# Reshaping a minibinder against Trichuris superoxide dismutase

The target is the copper-zinc superoxide dismutase of the whipworm Trichuris. Its binding site spans exposed strands and neighbouring loops, and our 69-residue minibinder lays two helices across it. Every verdict on binding comes from a computer's assessment of a modelled interface, so neither structures nor outcomes are measured.

Target sequence: MPWIVLLLLLPIGSIQSRRDWSMGHRPQFGYGPRYAIARFDGNIKGVVIFSQDHRQPLNISGKLTGLPPGPHGFHVHEYGDFRDGCMSAGAHFDPYGYRHGSPTARERHAGDLGNIIAQADGTATIDMTDSILQLRGHHSIAGRALVIHEKEDDMGLGGDEESLKTGNAGGRIACAVIARASNINN

Starting binder: QDRRESYLDRLGSEIREYYELLLRMVIRAYRKAKNPDDYEDFYYYIQRLMQQFRRYRRDLFYEYAKQRQ

Computed backbone of the complex, before any changes:
Amino acid sequence: MPWIVLLLLLPIGSIQSRRDWSMGHRPQFGYGPRYAIARFDGNIKGVVIFSQDHRQPLNISGKLTGLPPGPHGFHVHEYGDFRDGCMSAGAHFDPYGYRHGSPTARERHAGDLGNIIAQADGTATIDMTDSILQLRGHHSIAGRALVIHEKEDDMGLGGDEESLKTGNAGGRIACAVIARASNINN
Amino acid sequence: QDRRESYLDRLGSEIREYYELLLRMVIRAYRKAKNPDDYEDFYYYIQRLMQQFRRYRRDLFYEYAKQRQ
Repeated sequence: MPWIVLLLLLPIGSIQSRRDWSMGHRPQFGYGPRYAIARFDGNIKGVVIFSQDHRQPLNISGKLTGLPPGPHGFHVHEYGDFRDGCMSAGAHFDPYGYRHGSPTARERHAGDLGNIIAQADGTATIDMTDSILQLRGHHSIAGRALVIHEKEDDMGLGGDEESLKTGNAGGRIACAVIARASNINN
Repeated sequence: QDRRESYLDRLGSEIREYYELLLRMVIRAYRKAKNPDDYEDFYYYIQRLMQQFRRYRRDLFYEYAKQRQ
């Protein structure tokens, strides 16, 4: 019993100085990069990769196939919940209460990533950075949905009220959960 | 030879269609923009689209080059 009492008298500083709790040096913890992946497995296929170094813009890259040629609205929606298909994903992710805009507009939903453009072969190449979306903090997009729309997103420039809500992008033709990933190795 | 002609036809069509799309977007923005910040924001959006198209064209050329070997 005396050795238990001595253990309770150990200085807190000696425990803290052992560095046994170097959790802040793990990759995904503290300053390491964060990753997420949205996988599309239906008629529209491919992977969209999200990568973010600490305090840096989010990188978004990938290749999708099976799209009708032309522009398609490309947005993060609030919930990665597909119990009612893509509709249960909810509205565009908008933690700040803004109107719909372009990804480079000063006023936009956080989830407003503009359009992806499908070429004649149905391929859309994705290669962008975003200064608003995050993989960290309480506004992280991890666990939310990436949604591809039927029509062009008019960027809030349509001149009607629907333009300021959805960009007139129409129906949701594909959706995927934005899932946390340990790496982005291909 | 047929692969070369198919690539050139495809590239020409893709370039024309993409720049026609960009032109339509520019015209719409100029008609609807309400302040100088709208024009600046739209300029950066167009640059993003051009970057993605340049990457697509490089990938297309790479596919073509592989088929010639």

All mutations are in the binder, and residues numbered above 69 belong to the target.

## Phenylalanine in place of Tyr45, lysine in place of Arg55, leucine in place of Tyr56

What do three fairly conservative mutations in the second helix do?

Result: Computed binding goes down. Tyr45 rests against target Pro103 and Met155 and hydrogen-bonds to Asn115, Arg55 forms a salt bridge with Asp127, and Tyr56 touches Gln119. The candidate cannot be placed reliably, so its new contacts are unknown. Losing the Tyr45 hydroxyl is one possible cause among several.

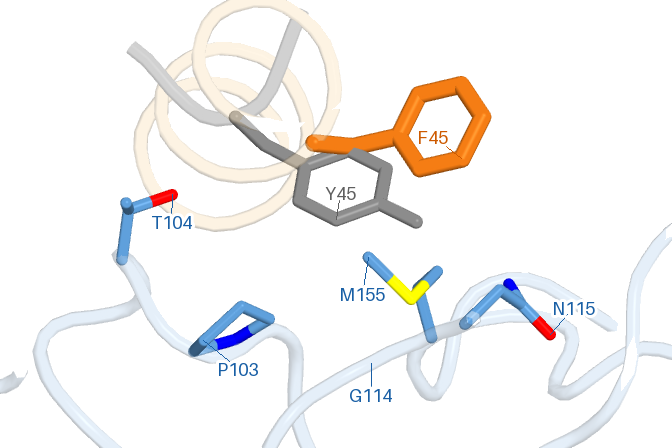
Phenylalanine in place of Tyr45, overlaid on the earlier pose near target Pro103, Asn115 and Met155, with the old side chain gray, the new one orange and target residues blue. These views use one predicted model apiece and draw its polar contacts as dashes; the text goes by what most predictions agree on, which may be fewer bonds.

## Lysine in place of Arg10, glutamate in place of Gln52

What if one mutation keeps a positive charge and another adds a negative one?

Result: The pair is predicted to be harmful. Arg10 pairs with target Asp121, while Gln52 hydrogen-bonds to the backbone of Asp127. No dependable pose emerges, but glutamate lacks glutamine's hydrogen-bond donor and might be repelled by that aspartate.

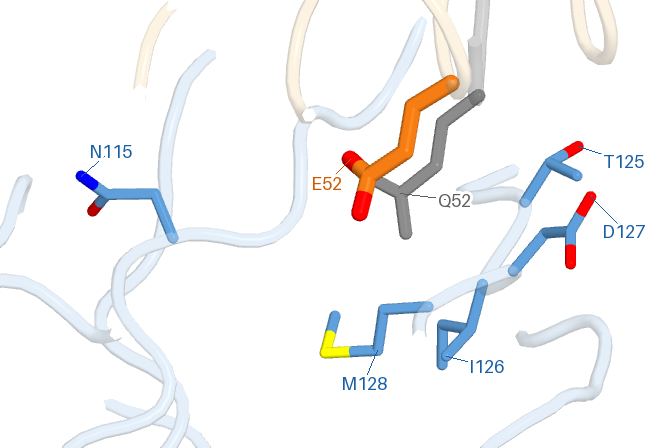
Glutamate in place of Gln52, overlaid near target Ile126 and Asp127.

## Lysine in place of Arg28, asparagine in place of Asp41, valine in place of Gln52

How does this trio, spread over both helices, fare?

Result: It comes out behind in the prediction. Originally, Arg28 forms a salt bridge with target Glu152, and Asp41 another with Arg106. Asparagine has no charge, and valine cannot make Gln52's side-chain hydrogen bond. Either loss could matter, though the new arrangement is uncertain.

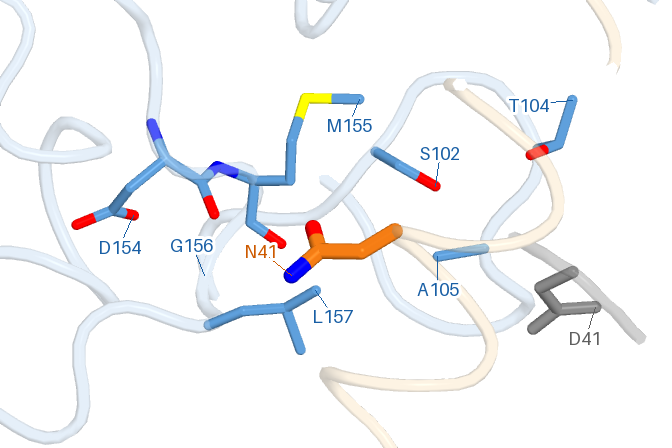
Asparagine in place of Asp41, overlaid near target Thr104 and Ala105.

## Histidine in place of Arg10, tryptophan in place of Tyr44

What comes of a new ring on each helix?

Result: Predicted affinity is lower. Mostly neutral histidine would probably weaken the salt bridge to target Asp121, and tryptophan adds bulk where Tyr44 meets Thr104. Without a trustworthy model of the complex, both explanations are guesses.

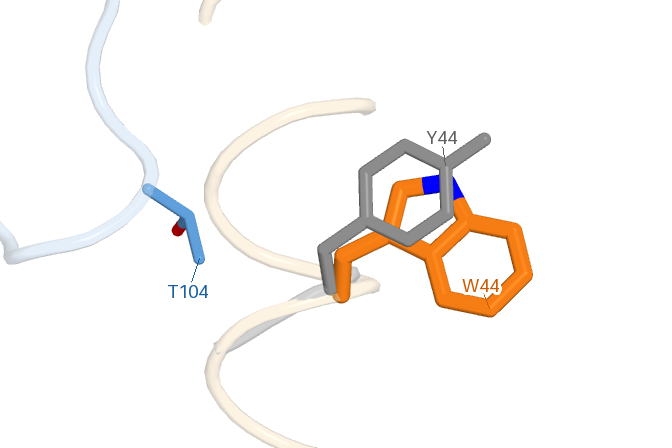
Tryptophan in place of Tyr44, overlaid near target Thr104.

## Serine in place of Arg48, phenylalanine in place of Tyr56

Suppose two side chains on the second helix are trimmed: what follows?

Result: The candidate is predicted to bind more weakly. Arg48 lies against target Pro103 and Met128 and hydrogen-bonds to the Thr129 backbone. The new pose is unresolved. Serine is probably too short for those contacts, although the missing hydroxyl at position 56 may contribute.

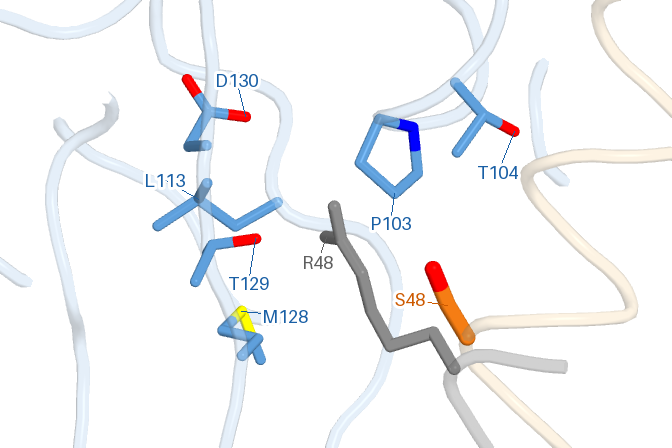
Serine in place of Arg48, overlaid near target Pro103, Met128 and Thr129.

## Tryptophan in place of Arg48

What about a large aromatic side chain at that position?

Result: Computed binding goes down, and the binder finds no clear placement. Tryptophan may fail to replace arginine's hydrogen bond to target Thr129, or fit poorly as the starting design sits.

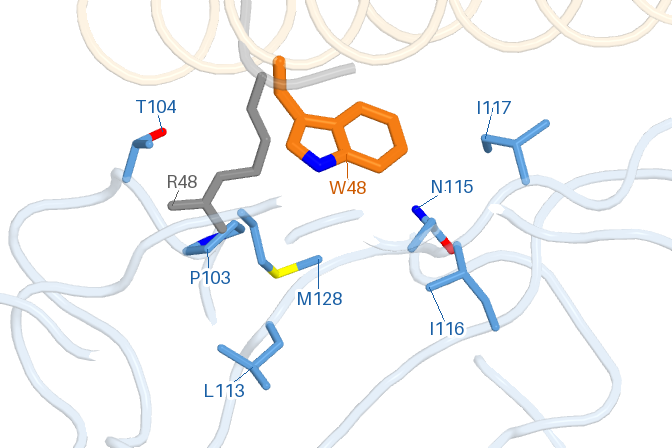
Tryptophan in place of Arg48, overlaid near target Pro103, Leu113 and Met128.

## Alanine in place of Glu14

Does it matter if a glutamate on the first helix shrinks to alanine?

Result: The mutation is predicted to be harmful. Glu14 hydrogen-bonds to the backbone of target Ala120, which a methyl group cannot do. That may contribute, but there is no reliable new pose to check.

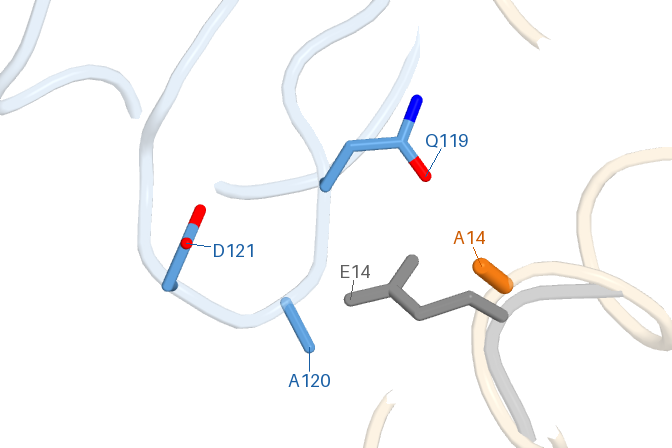
Alanine in place of Glu14, overlaid near target Gln119, Ala120 and Asp121.

## Glutamine in place of Arg10, alanine in place of Leu21

How does the first helix respond to two smaller side chains?

Result: This candidate comes out behind in the prediction. Leu21 covers target Pro71 and Ile117, and alanine offers less hydrophobic surface, while glutamine gives up the charge facing Asp121. The placement is uncertain, and the two effects cannot be separated.

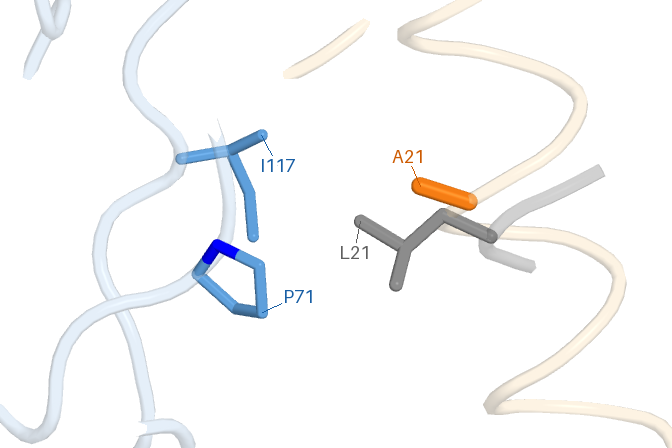
Alanine in place of Leu21, overlaid near target Pro71 and Ile117.

## Phenylalanine in place of Tyr18, leucine in place of Phe53, histidine in place of Arg55

What happens when one ring is altered, one removed and one added?

Result: Predicted affinity is lower. Tyr18 touches target Ile117, Phe53 touches Gln119, and Arg55 pairs with Asp127. A weakened salt bridge or looser packing could be responsible, but the model offers no firm pose.

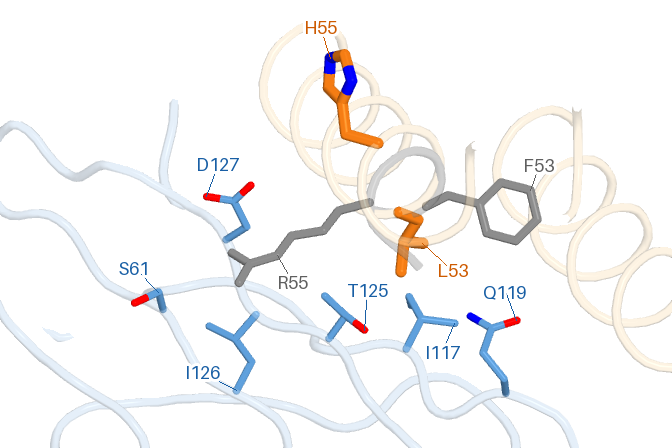
Histidine in place of Arg55 and leucine in place of Phe53, overlaid near target Gln119, Thr125 and Asp127.

## Arginine in place of Met25, tyrosine in place of Gln52

And if each helix receives a larger side chain?

Result: The candidate is predicted to bind more weakly, leaving the start as the best design so far. Met25 only grazes target Asn115, Ile117 and Glu152. Arginine could in principle pair with that glutamate, but no credible pose shows it. Tyrosine may disturb the fit that Gln52 has against Ile126 and Asp127.

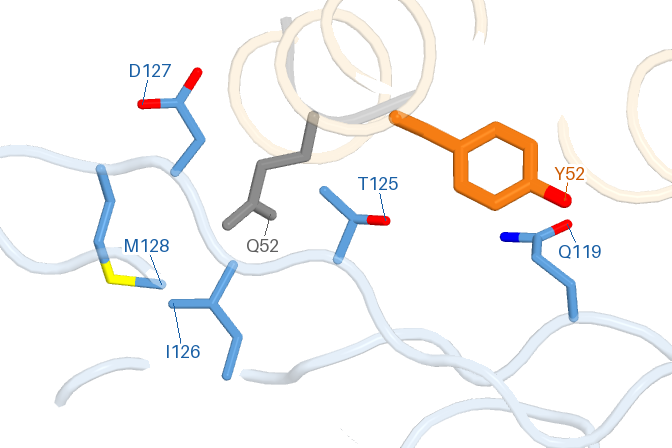
Tyrosine in place of Gln52, overlaid near target Thr125, Ile126 and Asp127.

## Leucine in place of Ala29, methionine in place of Ala33, histidine in place of Asp59

What do we get by enlarging two alanines and replacing an acid?

Result: Computed binding goes up sharply, and all three mutations are carried forward. On the first helix, Ala29 scarcely reaches target Leu157, whereas leucine nestles against Asp154, Met155 and Leu157. Met33, in the binder's connecting loop, now brushes Leu157. Position 59 has no steady contact before or after.

The binder also shifts. Its Glu14 backbone and Glu17 gain hydrogen bonds to target Gln119, while Arg10 loses its bridge to Asp121, Tyr18 leaves Ile117 and Leu21 leaves Pro71. Hydrophobic packing around Leu157 plausibly explains the gain, but no mutation is isolated.

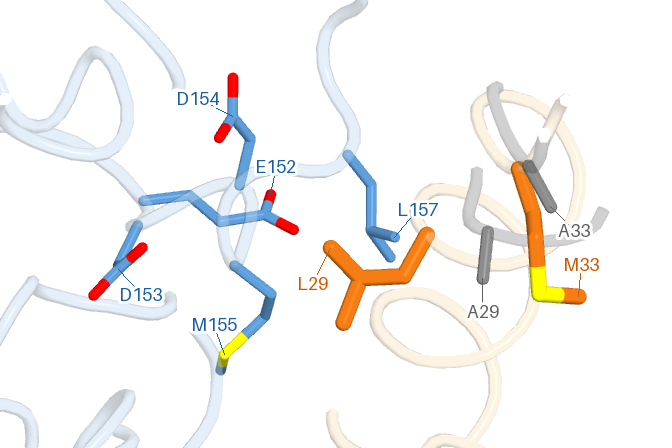
Leucine in place of Ala29 and methionine in place of Ala33 near target Asp154, Met155 and Leu157, with the old binder overlaid on the new pose.

## Threonine in place of Leu21

How does a smaller, more polar residue suit the first helix?

Result: It is predicted to be helpful, and joins the best design so far. Leucine touches target Ile117 and Gln119, and threonine keeps only Ile117. As the pose shifts, binder Tyr18 regains Ile117 and Met25 settles against Ile117 and Glu152. Meanwhile Glu17 loses its hydrogen bond, and Leu29 leaves Asp154 and Met155. In this design, the shorter side chain may let its neighbours approach the strand.

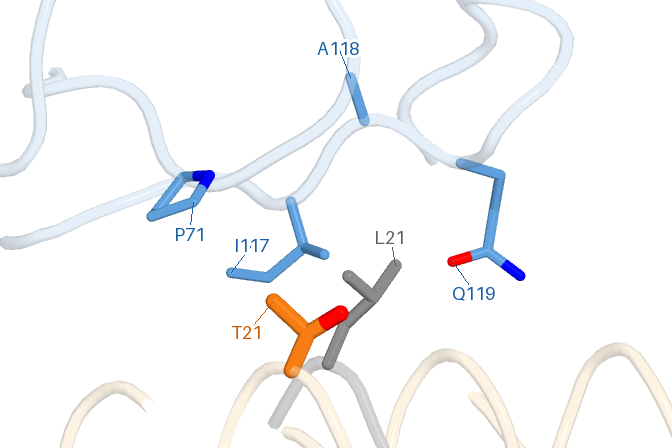
Threonine in place of Leu21, near target Pro71, Ile117 and Gln119.

## Arginine in place of Lys32, tryptophan in place of Arg48

What does tryptophan do here, alongside an exchange of positive residues?

Result: The candidate comes out ahead in the prediction, and both mutations stay. Lys32, at the end of the first helix, bridges to target Asp154 and touches Gly158. Arginine keeps both contacts and adds a bridge to Asp160. Trp48 retains packing against Pro103 and Thr104, gives up the Thr129 hydrogen bond and gains Met128.

The pose moves again, bringing binder Leu29 to Asp154, Lys34 to Gly159 and Tyr45 to Ser102, while Gln52 loses a hydrogen bond to the Asn115 backbone. Since tryptophan is predicted to harm the starting design, its effect apparently depends on its surroundings.

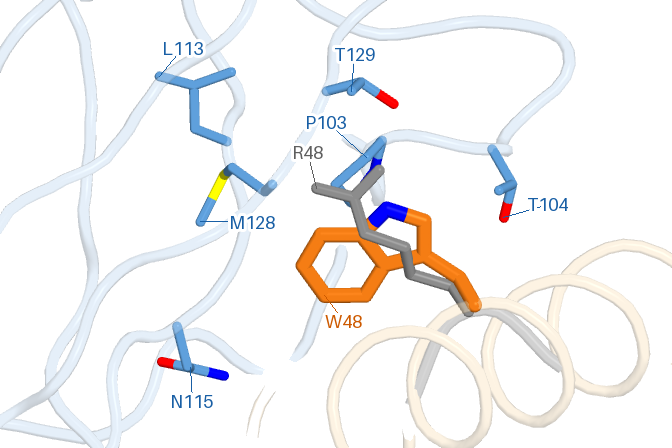
Tryptophan in place of Arg48, near target Pro103, Thr104 and Met128.

## Lysine in place of Arg32

What if lysine returns while tryptophan stays?

Result: The reversal is predicted to be harmless, with little change either way, and the best design so far keeps arginine. Lysine holds target Asp154 and Gly158, but the Asp160 bridge disappears, as does Lys34's contact with Gly159. Those extras seem dispensable, which points to Trp48 as the source of the previous gain, perhaps because its broad ring suits nonpolar proline and methionine.

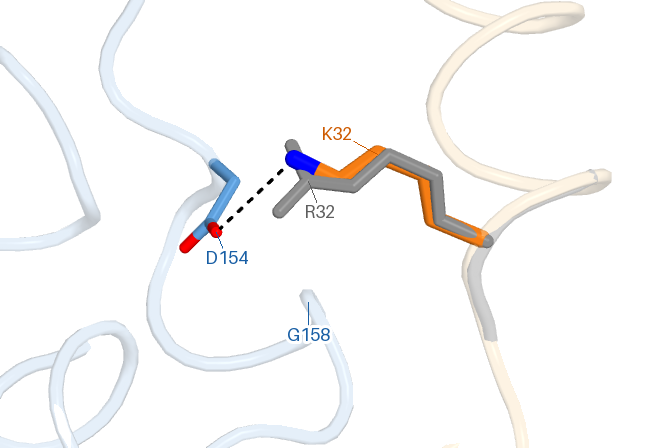
Lysine in place of Arg32 near target Asp154 and Gly158, with the old binder overlaid on the new pose.

## Aspartate in place of Arg32

Does the sign of the charge matter at this position?

Result: Predicted affinity is far lower, and no convincing pose remains. A short acid replaces the partner of target Asp154 and Asp160, probably turning attraction into repulsion. That fits lysine and arginine performing alike.

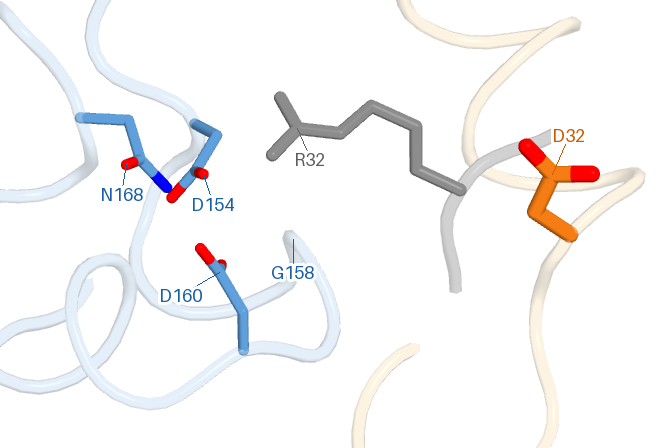
Aspartate in place of Arg32, overlaid near target Asp154, Gly158 and Asp160.

## Alanine in place of Glu14, lysine in place of Arg32

How do these two first-helix mutations behave together?

Result: Computed binding goes down steeply, and the binder's placement becomes uncertain. Lysine alone changes little, so suspicion falls on alanine. Yet Glu14 now bonds to target Gln119 through its own backbone, which alanine shares, so the contacts do not explain the loss.

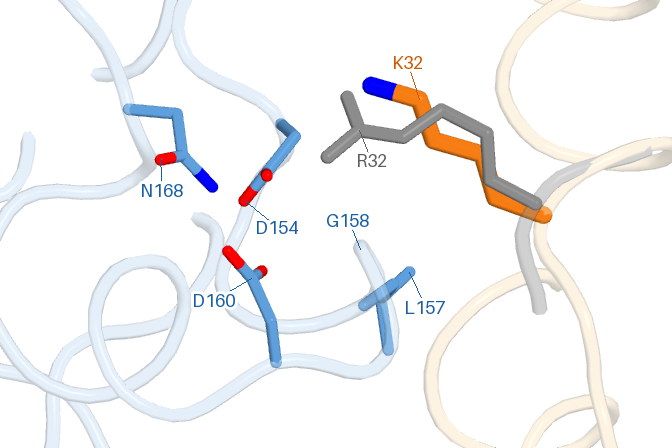
Lysine in place of Arg32, overlaid near target Asp154, Leu157 and Asp160.

## Aspartate in place of Arg10, lysine in place of Arg32, valine in place of Gln52

What if that lysine comes with a charge reversal and a branched hydrophobic residue?

Result: The candidate is predicted to bind much more weakly, with no settled pose. Arg10 has no steady target contact by now, whereas Gln52 still hydrogen-bonds to the Asp127 backbone. Losing that bond is a reasonable explanation, though extra negative charge near an acidic site may also hurt.

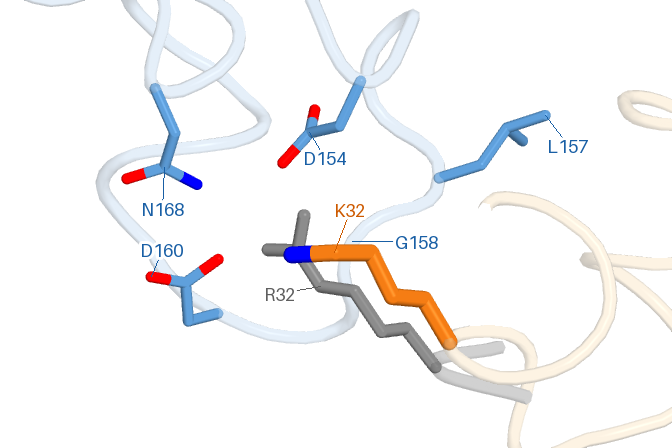
Lysine in place of Arg32, overlaid near target Asp154, Gly158 and Asn168.

## The overall best design

The best design carries leucine in place of Ala29, methionine in place of Ala33, histidine in place of Asp59, threonine in place of Leu21, arginine in place of Lys32 and tryptophan in place of Arg48. It is predicted to bind far more tightly than the start, and its interface is modelled with confidence.

Final sequence: QDRRESYLDRLGSEIREYYETLLRMVIRLYRRMKNPDDYEDFYYYIQWLMQQFRRYRRHLFYEYAKQRQ

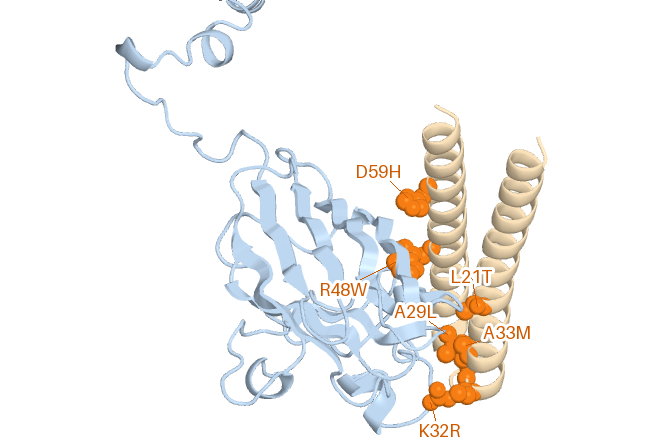
The whole final complex, with the target pale blue, the binder pale orange and side chains that differ from the start as orange spheres.

## What does this target want from a binder?

The predictions favor hydrophobic cover in three places. Binder Leu29, Met33 and Phe42 surround target Leu157. Tyr18, the small Thr21, Leu22 and Met25 gather on target Ile117. Trp48 lies against target Pro103 and Met128, although it is favored only after other mutations have shifted the pose.

Around these patches, they favor complementary charges. Position 32 takes lysine or arginine opposite target Asp154. In the model, binder Arg28 pairs with Glu152 and Arg55 with Asp127, while binder Asp38 and Asp41 meet Arg99 and Arg106. Binder Tyr45, Gln52 and Tyr56 supply hydrogen bonds to Asn115, the Asp127 backbone and Gln119, respectively.

The predictions argue most clearly against aspartate at position 32 and alanine at position 14. They also favor keeping Gln52 and the other polar partners, though that evidence comes only from the modelled contacts and from candidates with several mutations at once.